Target, the folate-pathway enzyme 2-amino-4-hydroxy-6-hydroxymethyldihydropteridine diphosphokinase from Gammaproteobacteria: MTEVYVSIGSNVDRERHVRDCLLDLRSAFGPIRCSSVYQTRAVGFEGDDFYNLVVAFDSDDEPLAIARRLKTIEVQHGRHKGEARFAPRTLDLDLLLHGNSILDTPELHLPRDEIDRYAFVLCPLAELAPDLRYPGRDATFAQMWARFPQDTNDLQRIEFEGLACHD

Starting design, a 71-residue minibinder: NKKKYKERMVEYSVKRYLKDFNDDSDYYKFQIKKTIKEGGDKKLLKKYIKEMKQLFEDFYKFLKKMKKILQ

Co-folded model of the target and the binder:
């Protein structure tokens, strides 16, 4: 069993997609832990502002197998079954961490480089796992968040009840 | 600073949109090739060509919007 962290984002029908996504993740991977949900001001995308959160679960699956499963869930949320779609996908699921794995392939990059660059990834990750270290670095996520450039942060923590988290 | 936030988020939006654009472009290339191989159904081929054209038009609009935000 390896601890796995996934970033979730949605800006179209965002409450429904987040709730359904958490059910899909729980069905696929078992019990999940969740951060708070944050709202992030969208730049360049049509739709609402983003809801963002991070989830964690334990898995025996390999990183690429998990990433492919996450892609399947994304497609189900952004496309009708059996047909490709032209509309932008309404759900982003990104594999952030798979234990201490460091991977750099065309298909998968771990730790995901967005962790230390975007508040909407780092803030919820540091909330969920403050003492966990970035693989290959001597820094915890709490330490990384403490020094994160706040002039690139526009998060608002929101109340978001009834999540399918814990148990 | 709103300018720094916008610049950071444009970086993210471009990365994400480019990935989705590449995936969708590959999908339409595959569907067009498949349609031709399976007998060249004219109606289906016209559908995929039209949808791929729309994909490129949407990408162009996105890039113009990002350029304006960065000015």
């Amino acid at each position: 069993m390896t601890e796995v962290y996934v970033s979730i984002g949605s800006n179209v029908d965002r409450e429904r997609h987040v709730r359904d996504c958490l059910l899909d993740l729980r069905s696929a991977f078992g019990p999940i832990r969740c951060s708070s949900v944050y709202q992030t001001r969208a730049v360049g995308f049509e739709g609402d502002d983003f809801y963002n959160l991070v989830v964690a679960f334990d898995s025996d699956d390999e990183p690429l197998a998990i990433a492919r499963r996450l892609k399947t869930i994304e497609v189900q949320h952004g496309r009708h079954k059996g047909e490709a779609r032209f509309a932008p996908r309404t759900l982003d699921l990104d594999l952030l961490l798979h234990g201490n794995s460091i991977l750099d392939t065309p298909e998968l990059h771990l730790p995901r480089d967005e962790i230390d660059r975007y508040a909407f990834v780092l803030c919820p990750l540091a909330e969920l796992a403050p003492d966990l270290r970035y693989p290959g670095r001597d820094a915890t996520f709490a330490q990384m968040w403490a020094r994160f450039p706040q002039d690139t942060n526009d998060l608002q923590r929101i109340e978001f009840e009834g999540l399918a988290c814990h148990d | 600073n709103k300018k720094k936030y916008k610049e950071r988020m444009v970086e993210y939006s471009v990365k994400r949109y480019l990935k989705d654009f590449n995936d969708d472009s590959d999908y339409y290339k595959f569907q067009i090739k498949k349609t031709i191989k399976e007998g060249g159904d004219k109606k289906l081929l016209k559908k995929y060509i039209k949808e791929m054209k729309q994909l490129f038009e949407d990408f162009y609009k996105f890039l113009k919007k990002m350029k304006k935000i960065l000015q």

The site combines the target's hydrophobic V43, F45, Y118 and F120 with charged groups such as R89, D92, E114 and R117. The binder's first helix makes most of the contacts, while its second reaches target V43 and G44. All structures and outcomes here are computed, not measured, and real binding may differ. Each mutant is compared with the parent sequence, the best design up to that point.

## Mutant 1: position 11

The replacement is E to M at position 11, where the glutamate forms a salt bridge with target R117 and a hydrogen bond with target Y118. In the prediction, the mutant looks like a worse binder than the parent sequence. Methionine only grazes Y118, and having no charge, it probably cannot compensate for the lost polar pairings.

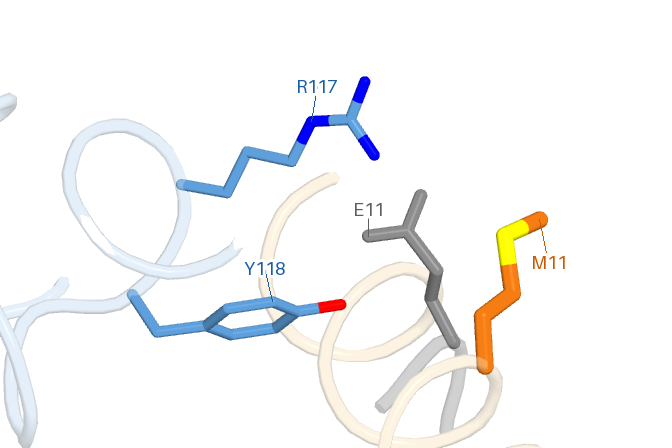
E to M at position 11 beside target R117 and Y118, with the old side chain gray, the new one orange and target residues blue. Each close-up shows one of several predicted models, with close polar atoms joined by dashes; only those that persist from model to model count as bonds in the text.

## Mutant 2: position 5

The replacement is Y to W at position 5. The tyrosine lies against target R41, T152, N153 and D154 and hydrogen-bonds to the R41 backbone. With tryptophan, predicted affinity falls. The larger ring reaches target V43 but gives up N153 and the hydrogen bond, suggesting that tyrosine's shape and hydroxyl suit this spot better.

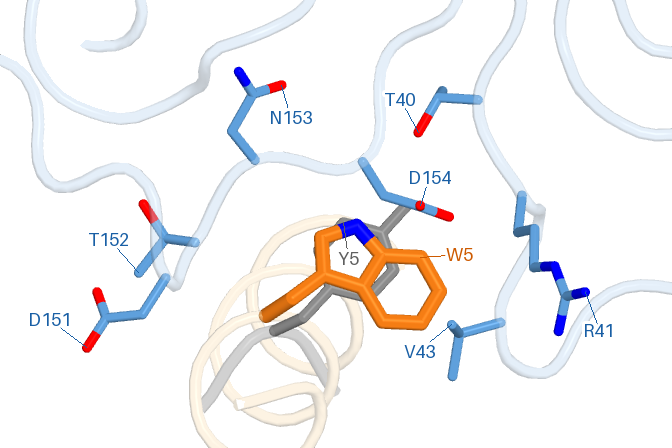
Y to W at position 5, among target R41, V43 and D151 to D154.

## Mutant 3: positions 5, 8, 11 and 62

This mutant combines Y to P at position 5, R to K at 8, E to S at 11 and F to H at 62. The first three old residues engage target R41, R117, Y118 and T152, while the phenylalanine skims target G44. The mutant is expected to bind far less tightly than the parent sequence. The model finds no reliable placement for it. Proline may disturb the first helix, but no single replacement can be blamed.

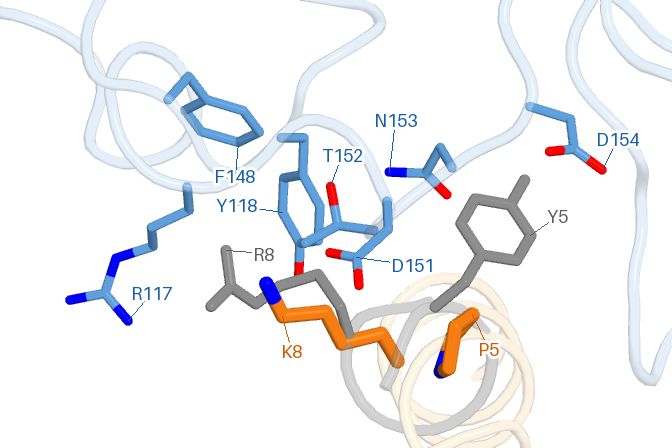
Y to P at position 5 and R to K at 8, with target R117, Y118 and D151 to D154.

## Mutant 4: position 9

The replacement is M to Q at position 9, whose methionine rests against target V43 and F120. So altered, the binder is predicted to bind much less readily. Its position on the target becomes uncertain. Glutamine is similar in length, so the likely problem is a polar amide facing a hydrophobic patch.

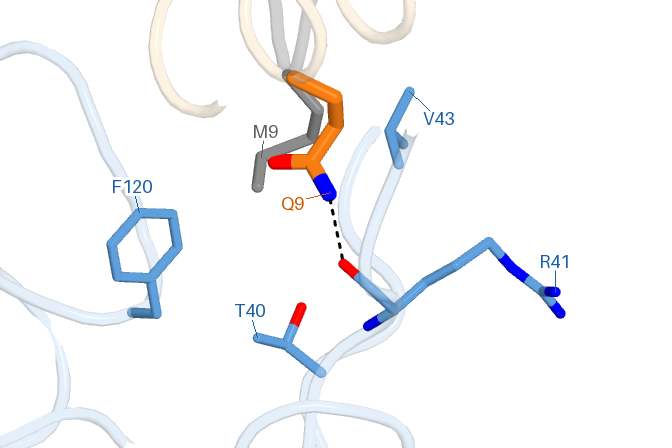
M to Q at position 9, with target V43 and F120.

## Mutant 5: position 13

The replacement is S to N at position 13. The serine hydrogen-bonds to the backbone of target V43 and touches target F45. Modelled engagement with the target intensifies. Asparagine keeps both contacts, and binder Y17 now meets target F45 and F86. The amide may seat the helix better against this loop. This mutant becomes the parent sequence.

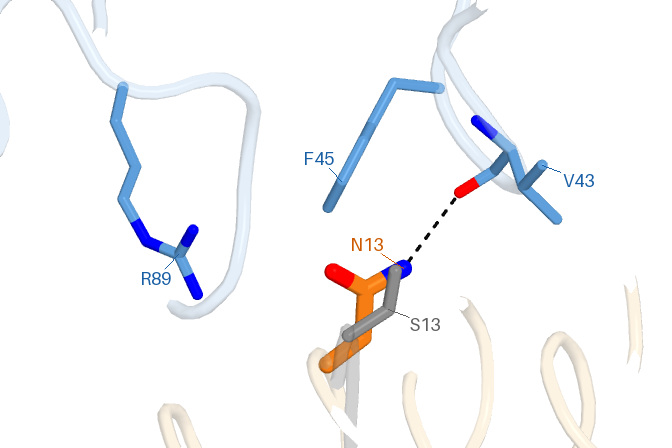
S to N at position 13, near target V43, F45 and R89.

## Mutant 6: position 27

The replacement is Y to L at position 27, which has no lasting target contact in the current parent. Set against that parent, the mutant is predicted to be a roughly equivalent binder. Leucine also stays clear of the target, which probably explains the indifference. It is not retained here.

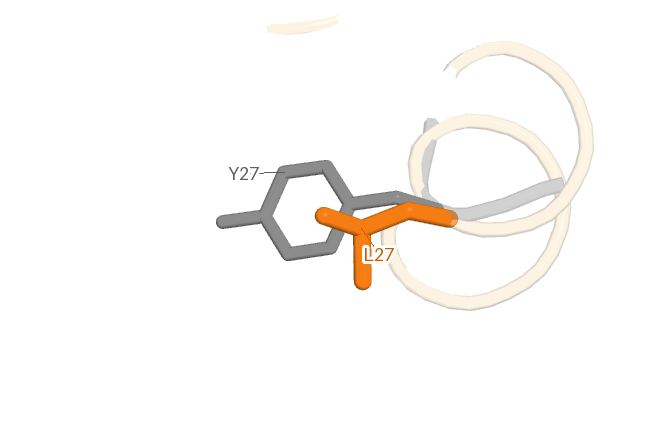
Y to L at position 27, with no target residue near enough to draw.

## Mutant 7: positions 8, 27 and 62

Here R to V at position 8 joins Y to L at 27 and F to H at 62. The arginine contacts target Y118 and T152 and hydrogen-bonds to the backbone of target R117, close to that residue's positive charge. The tyrosine is off the interface, and the phenylalanine touches target F86. The mutant looks like a better binder in the model.

Valine keeps the Y118 and T152 contacts, while histidine merely brushes target G44. Binder Y12 gains target F45, F50 and a hydrogen bond to D92. Relief of charge repulsion is plausible, though the replacements at 8 and 62 are not tested alone. All three pass into the parent sequence.

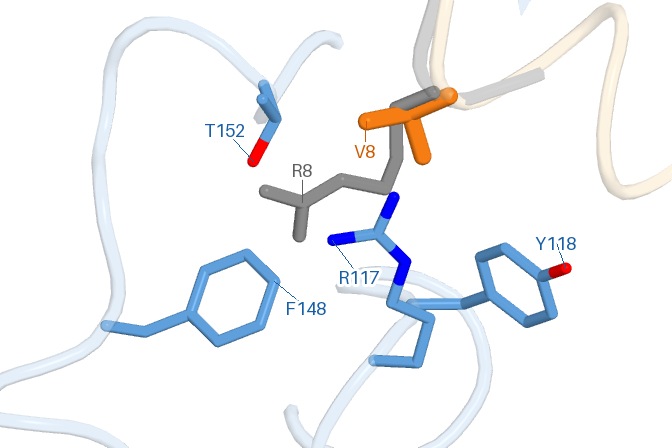
R to V at position 8, near target R117, Y118 and T152.

## Mutant 8: position 60

The replacement is Y to P at position 60, a residue of the second helix with no regular target contact. With proline, computed affinity falls steeply. Proline makes no contact either, yet binder Y12 loses target F45 and F50. A distorted second helix probably unsettles the binding face.

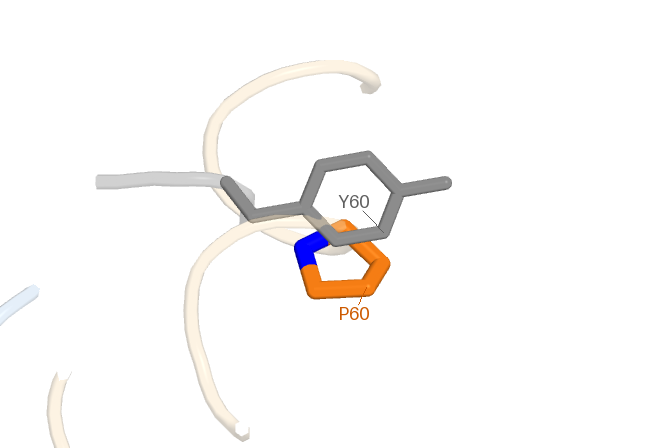
Y to P at position 60, with the old binder laid onto the new pose and no target residue close enough to show.

## Mutant 9: positions 5, 9 and 55

The replacements are Y to H at position 5, M to L at 9 and L to R at 55. The old residues meet, respectively, target R41, T152 and D154; V43 and F120; and F86. The prediction is that this mutant should bind far less tightly. Histidine keeps the R41 hydrogen bond, but leucine moves to target A42 and F45, and arginine scarcely reaches F86. Lost hydrophobic packing may contribute, though the effects cannot be separated.

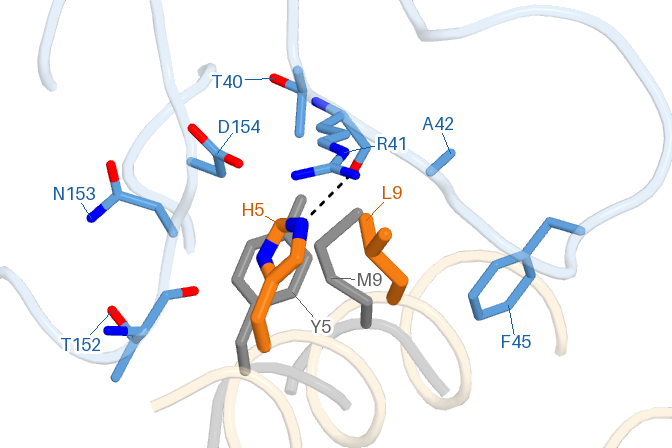
Y to H at position 5 and M to L at 9, with target R41, A42, F45 and D154.

## Mutant 10: positions 11, 15 and 20

This mutant carries E to Y at position 11, K to R at 15 and D to N at 20. The old residues form salt bridges with target R117, E114 and R89, respectively. The binder is now expected to bind less readily. The new arginine pairs with target D113 and E114 but approaches the like charge of R117, and the other two bridges vanish. Removing two acids from beside target arginines is a likely cost.

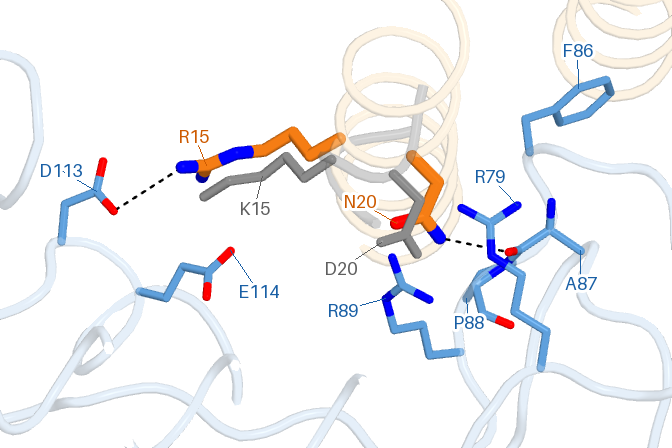
D to N at position 20 and K to R at 15, with target F86, R89, D113 and E114.

## Mutant 11: positions 1, 11, 13 and 69

The replacements are N to I at position 1, E to N at 11, N to W at 13 and I to K at 69. In the parent, position 1 grazes target D151, 11 pairs with R117 and Y118, 13 hydrogen-bonds to the V43 and G44 backbone, and 69 touches V43. Predicted engagement fades sharply. The binder shifts, tryptophan meets target F45, F50 and R89, and position 11 loses its partners. Binder Y12 leaves F45 and F50, perhaps crowded out, although any of the four changes could contribute.

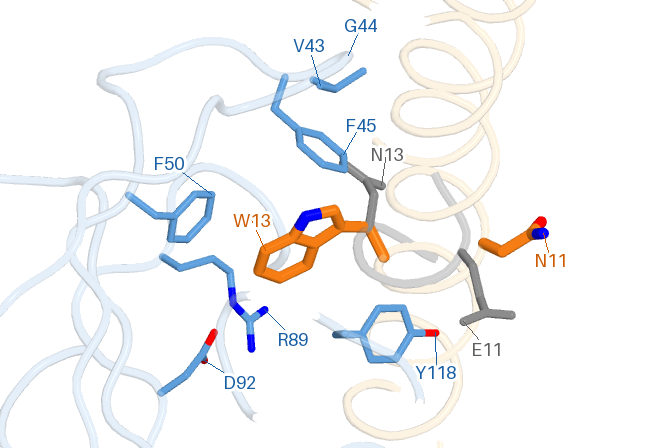
N to W at position 13 and E to N at 11, with target V43, F45, F50 and Y118.

## Mutant 12: position 1

The replacement is N to S at position 1, in marginal contact with target D151. Beside the parent sequence, the mutant is a comparable binder in the model. Serine gains a backbone hydrogen bond to D151, which may count for little at a flexible chain end. The asparagine stays.

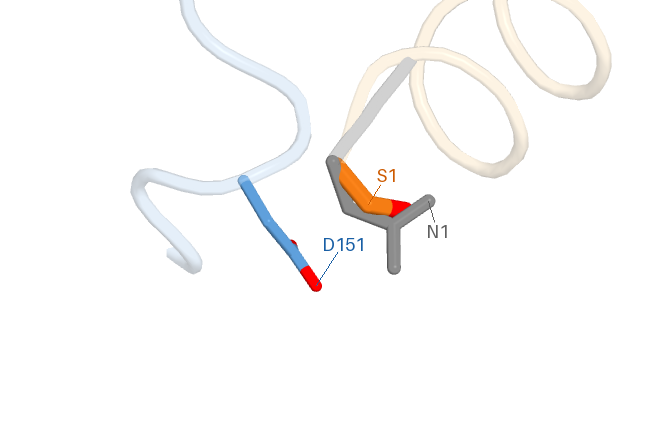
N to S at position 1, beside target D151.

## Mutant 13: positions 4, 16, 51 and 52

The replacements are K to A at position 4, R to F at 16, E to D at 51 and M to L at 52. The lysine touches target D151. The arginine lies against target F45, forms a salt bridge with D92 and hydrogen-bonds to the R89 backbone. The other two are off the interface. The mutant looks like a better binder by prediction.

Alanine still touches D151, and positions 51 and 52 remain out of contact. Phenylalanine settles among target F45, F50, R89 and D92, while binder K19 now hydrogen-bonds to R89. Aromatic packing may outweigh the lost bridge, but its share is not isolated. All four are carried forward.

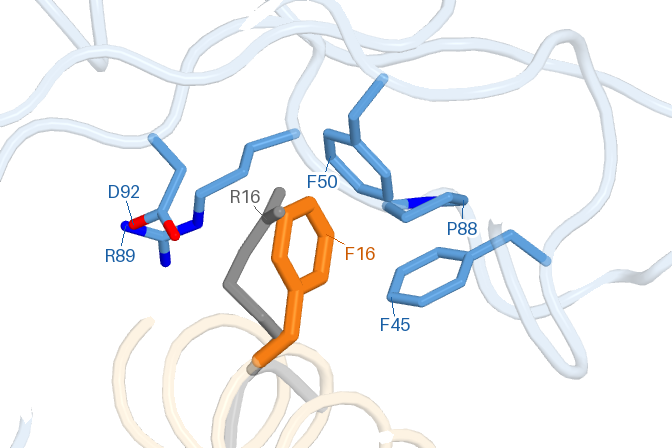
R to F at position 16, among target F45, F50, R89 and D92.

## Mutant 14: positions 4, 13, 23 and 67

This mutant has A to K at position 4, N to Q at 13, D to Y at 23 and K to Y at 67. The alanine touches target D151, the asparagine bonds to the V43 and G44 backbone, the aspartate pairs with K71 and R89, and the lysine has no partner. Predicted affinity falls. Position 4 gains a salt bridge with D151 and position 23 trades its bridges for target V75. Glutamine loses both backbone bonds, possibly because it is too long, though it is only one of four changes.

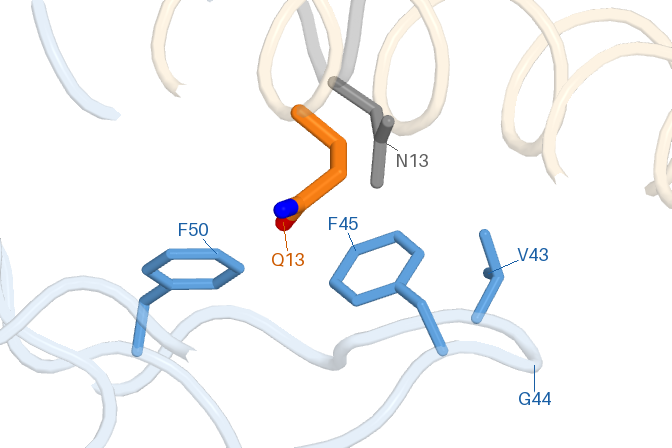
N to Q at position 13, with target V43, G44, F45 and F50.

## Mutant 15: position 13

The replacement is N to R at position 13, where asparagine touches target F45 and bonds to the V43 and G44 backbone. According to the model, the mutant should bind far less tightly. Arginine bonds instead to the backbone of target E46, and binder Y12 and F16 both lose F45. A long side chain here apparently disrupts the neighboring aromatic contacts.

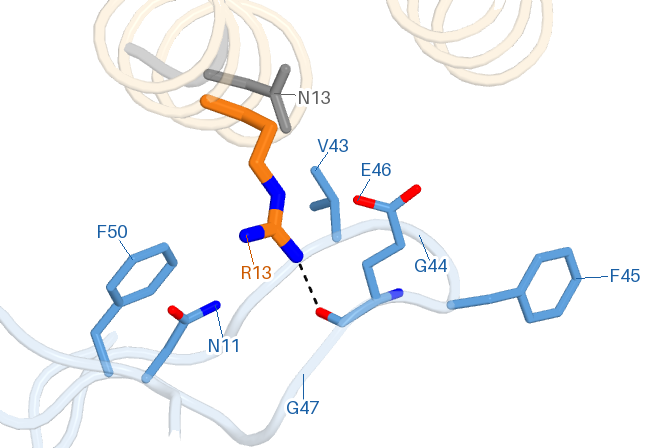
N to R at position 13, along the target loop from V43 to G47.

## Mutant 16: positions 4, 12 and 15

The replacements are A to N at position 4, Y to M at 12 and K to Y at 15. The alanine touches target D151 and the lysine pairs with E114. The tyrosine contacts target F45, F50, Y118 and F120 and hydrogen-bonds to D92. The binder is now predicted to bind much less readily. No dependable arrangement of the complex emerges. Losing the well-connected tyrosine is a plausible but unproven cause.

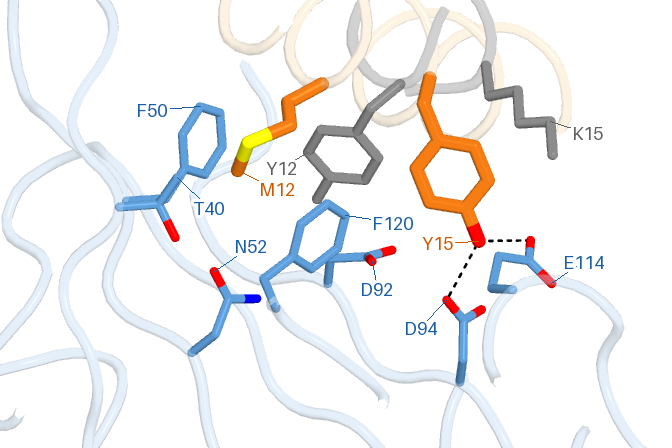
Y to M at position 12 and K to Y at 15, with target F50, D92, E114 and F120.

## Mutant 17: position 23

The replacement is D to F at position 23, whose aspartate bridges to target K71 and R89. Modelled engagement remains about steady. Phenylalanine lies against target K71 and V75, and this packing may offset the lost charge pairs. The parent sequence is kept.

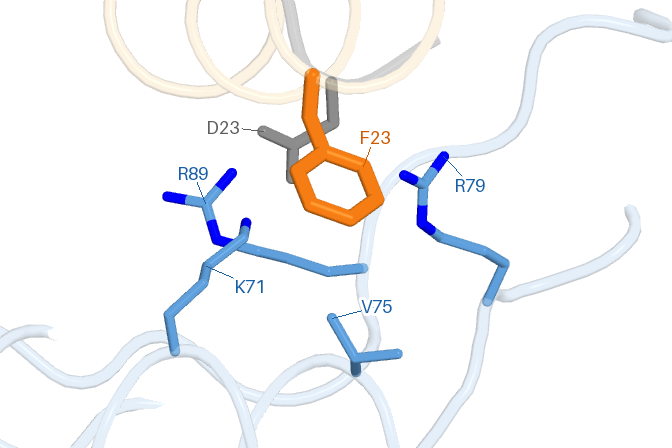
D to F at position 23, near target K71, V75 and R89.

## Mutant 18: position 11

The replacement is E to R at position 11, the partner of target R117 and Y118. Set against the parent sequence, the mutant is a weaker binder in the prediction. Arginine hardly touches Y118 and cannot pair with R117. As with methionine, the missing carboxylate is the likely reason.

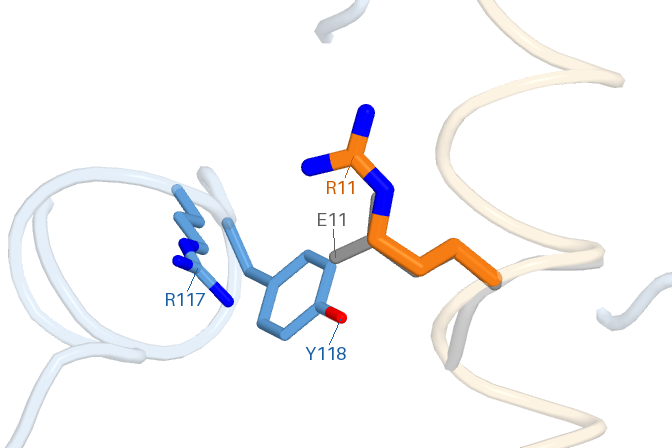
E to R at position 11, beside target R117 and Y118.

## Mutant 19: position 58

The replacement is D to Y at position 58, which forms a salt bridge with target R85. The modelled mutant looks like neither a better nor a worse binder. Tyrosine contacts target A84 and F86 and hydrogen-bonds to the F86 backbone, while binder D51 takes over the R85 bridge. Gains and losses seem to balance, and the replacement is not kept.

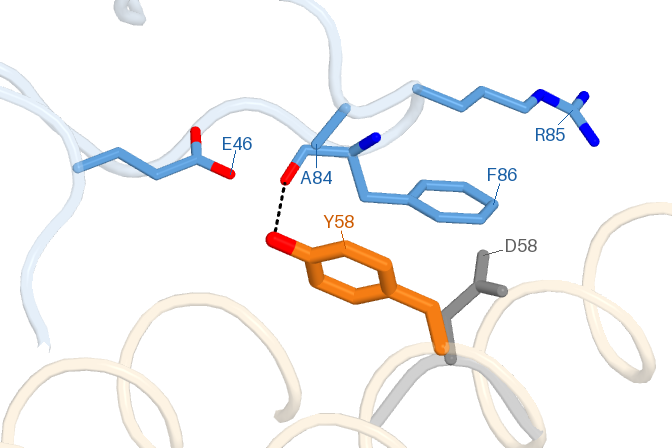
D to Y at position 58, near target A84, R85 and F86.

## What the target favors

The best design is mutant 13, which also carries the replacements of mutants 5 and 7 and is predicted to bind far better than the starting design.

Its sequence: NKKAYKEVMVEYNVKFYLKDFNDDSDLYKFQIKKTIKEGGDKKLLKKYIKDLKQLFEDFYKHLKKMKKILQ

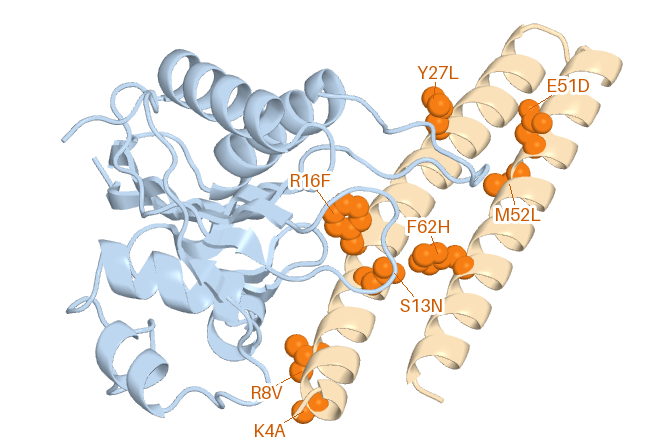
The final complex, with the target pale blue, the binder pale orange and side chains that differ from the start as orange spheres.

The predictions favor an interface carried by the binder's first helix. They prefer tyrosine at position 5 beside target R41, methionine at 9 against target V43 and F120, and a compact asparagine at 13 to bond with the backbone of the target's V43 loop. Aromatic residues at 12 and 16 meet target F45 and F50, and a small hydrophobic residue at 8 avoids repelling target R117, although the evidence for these three comes from combined replacements.

Around this core, the predictions favor glutamate at 11 for target R117 and Y118 and, less certainly, lysine at 15 for target E114 and aspartate at 20 for target R79 and R89. Binder positions 1, 23, 27 and 58 tolerate the alternatives tried. The changes they disfavor are a polar amide at 9, long or bulky side chains at 13, loss of the acid at 11, and proline within a helix, even away from the target.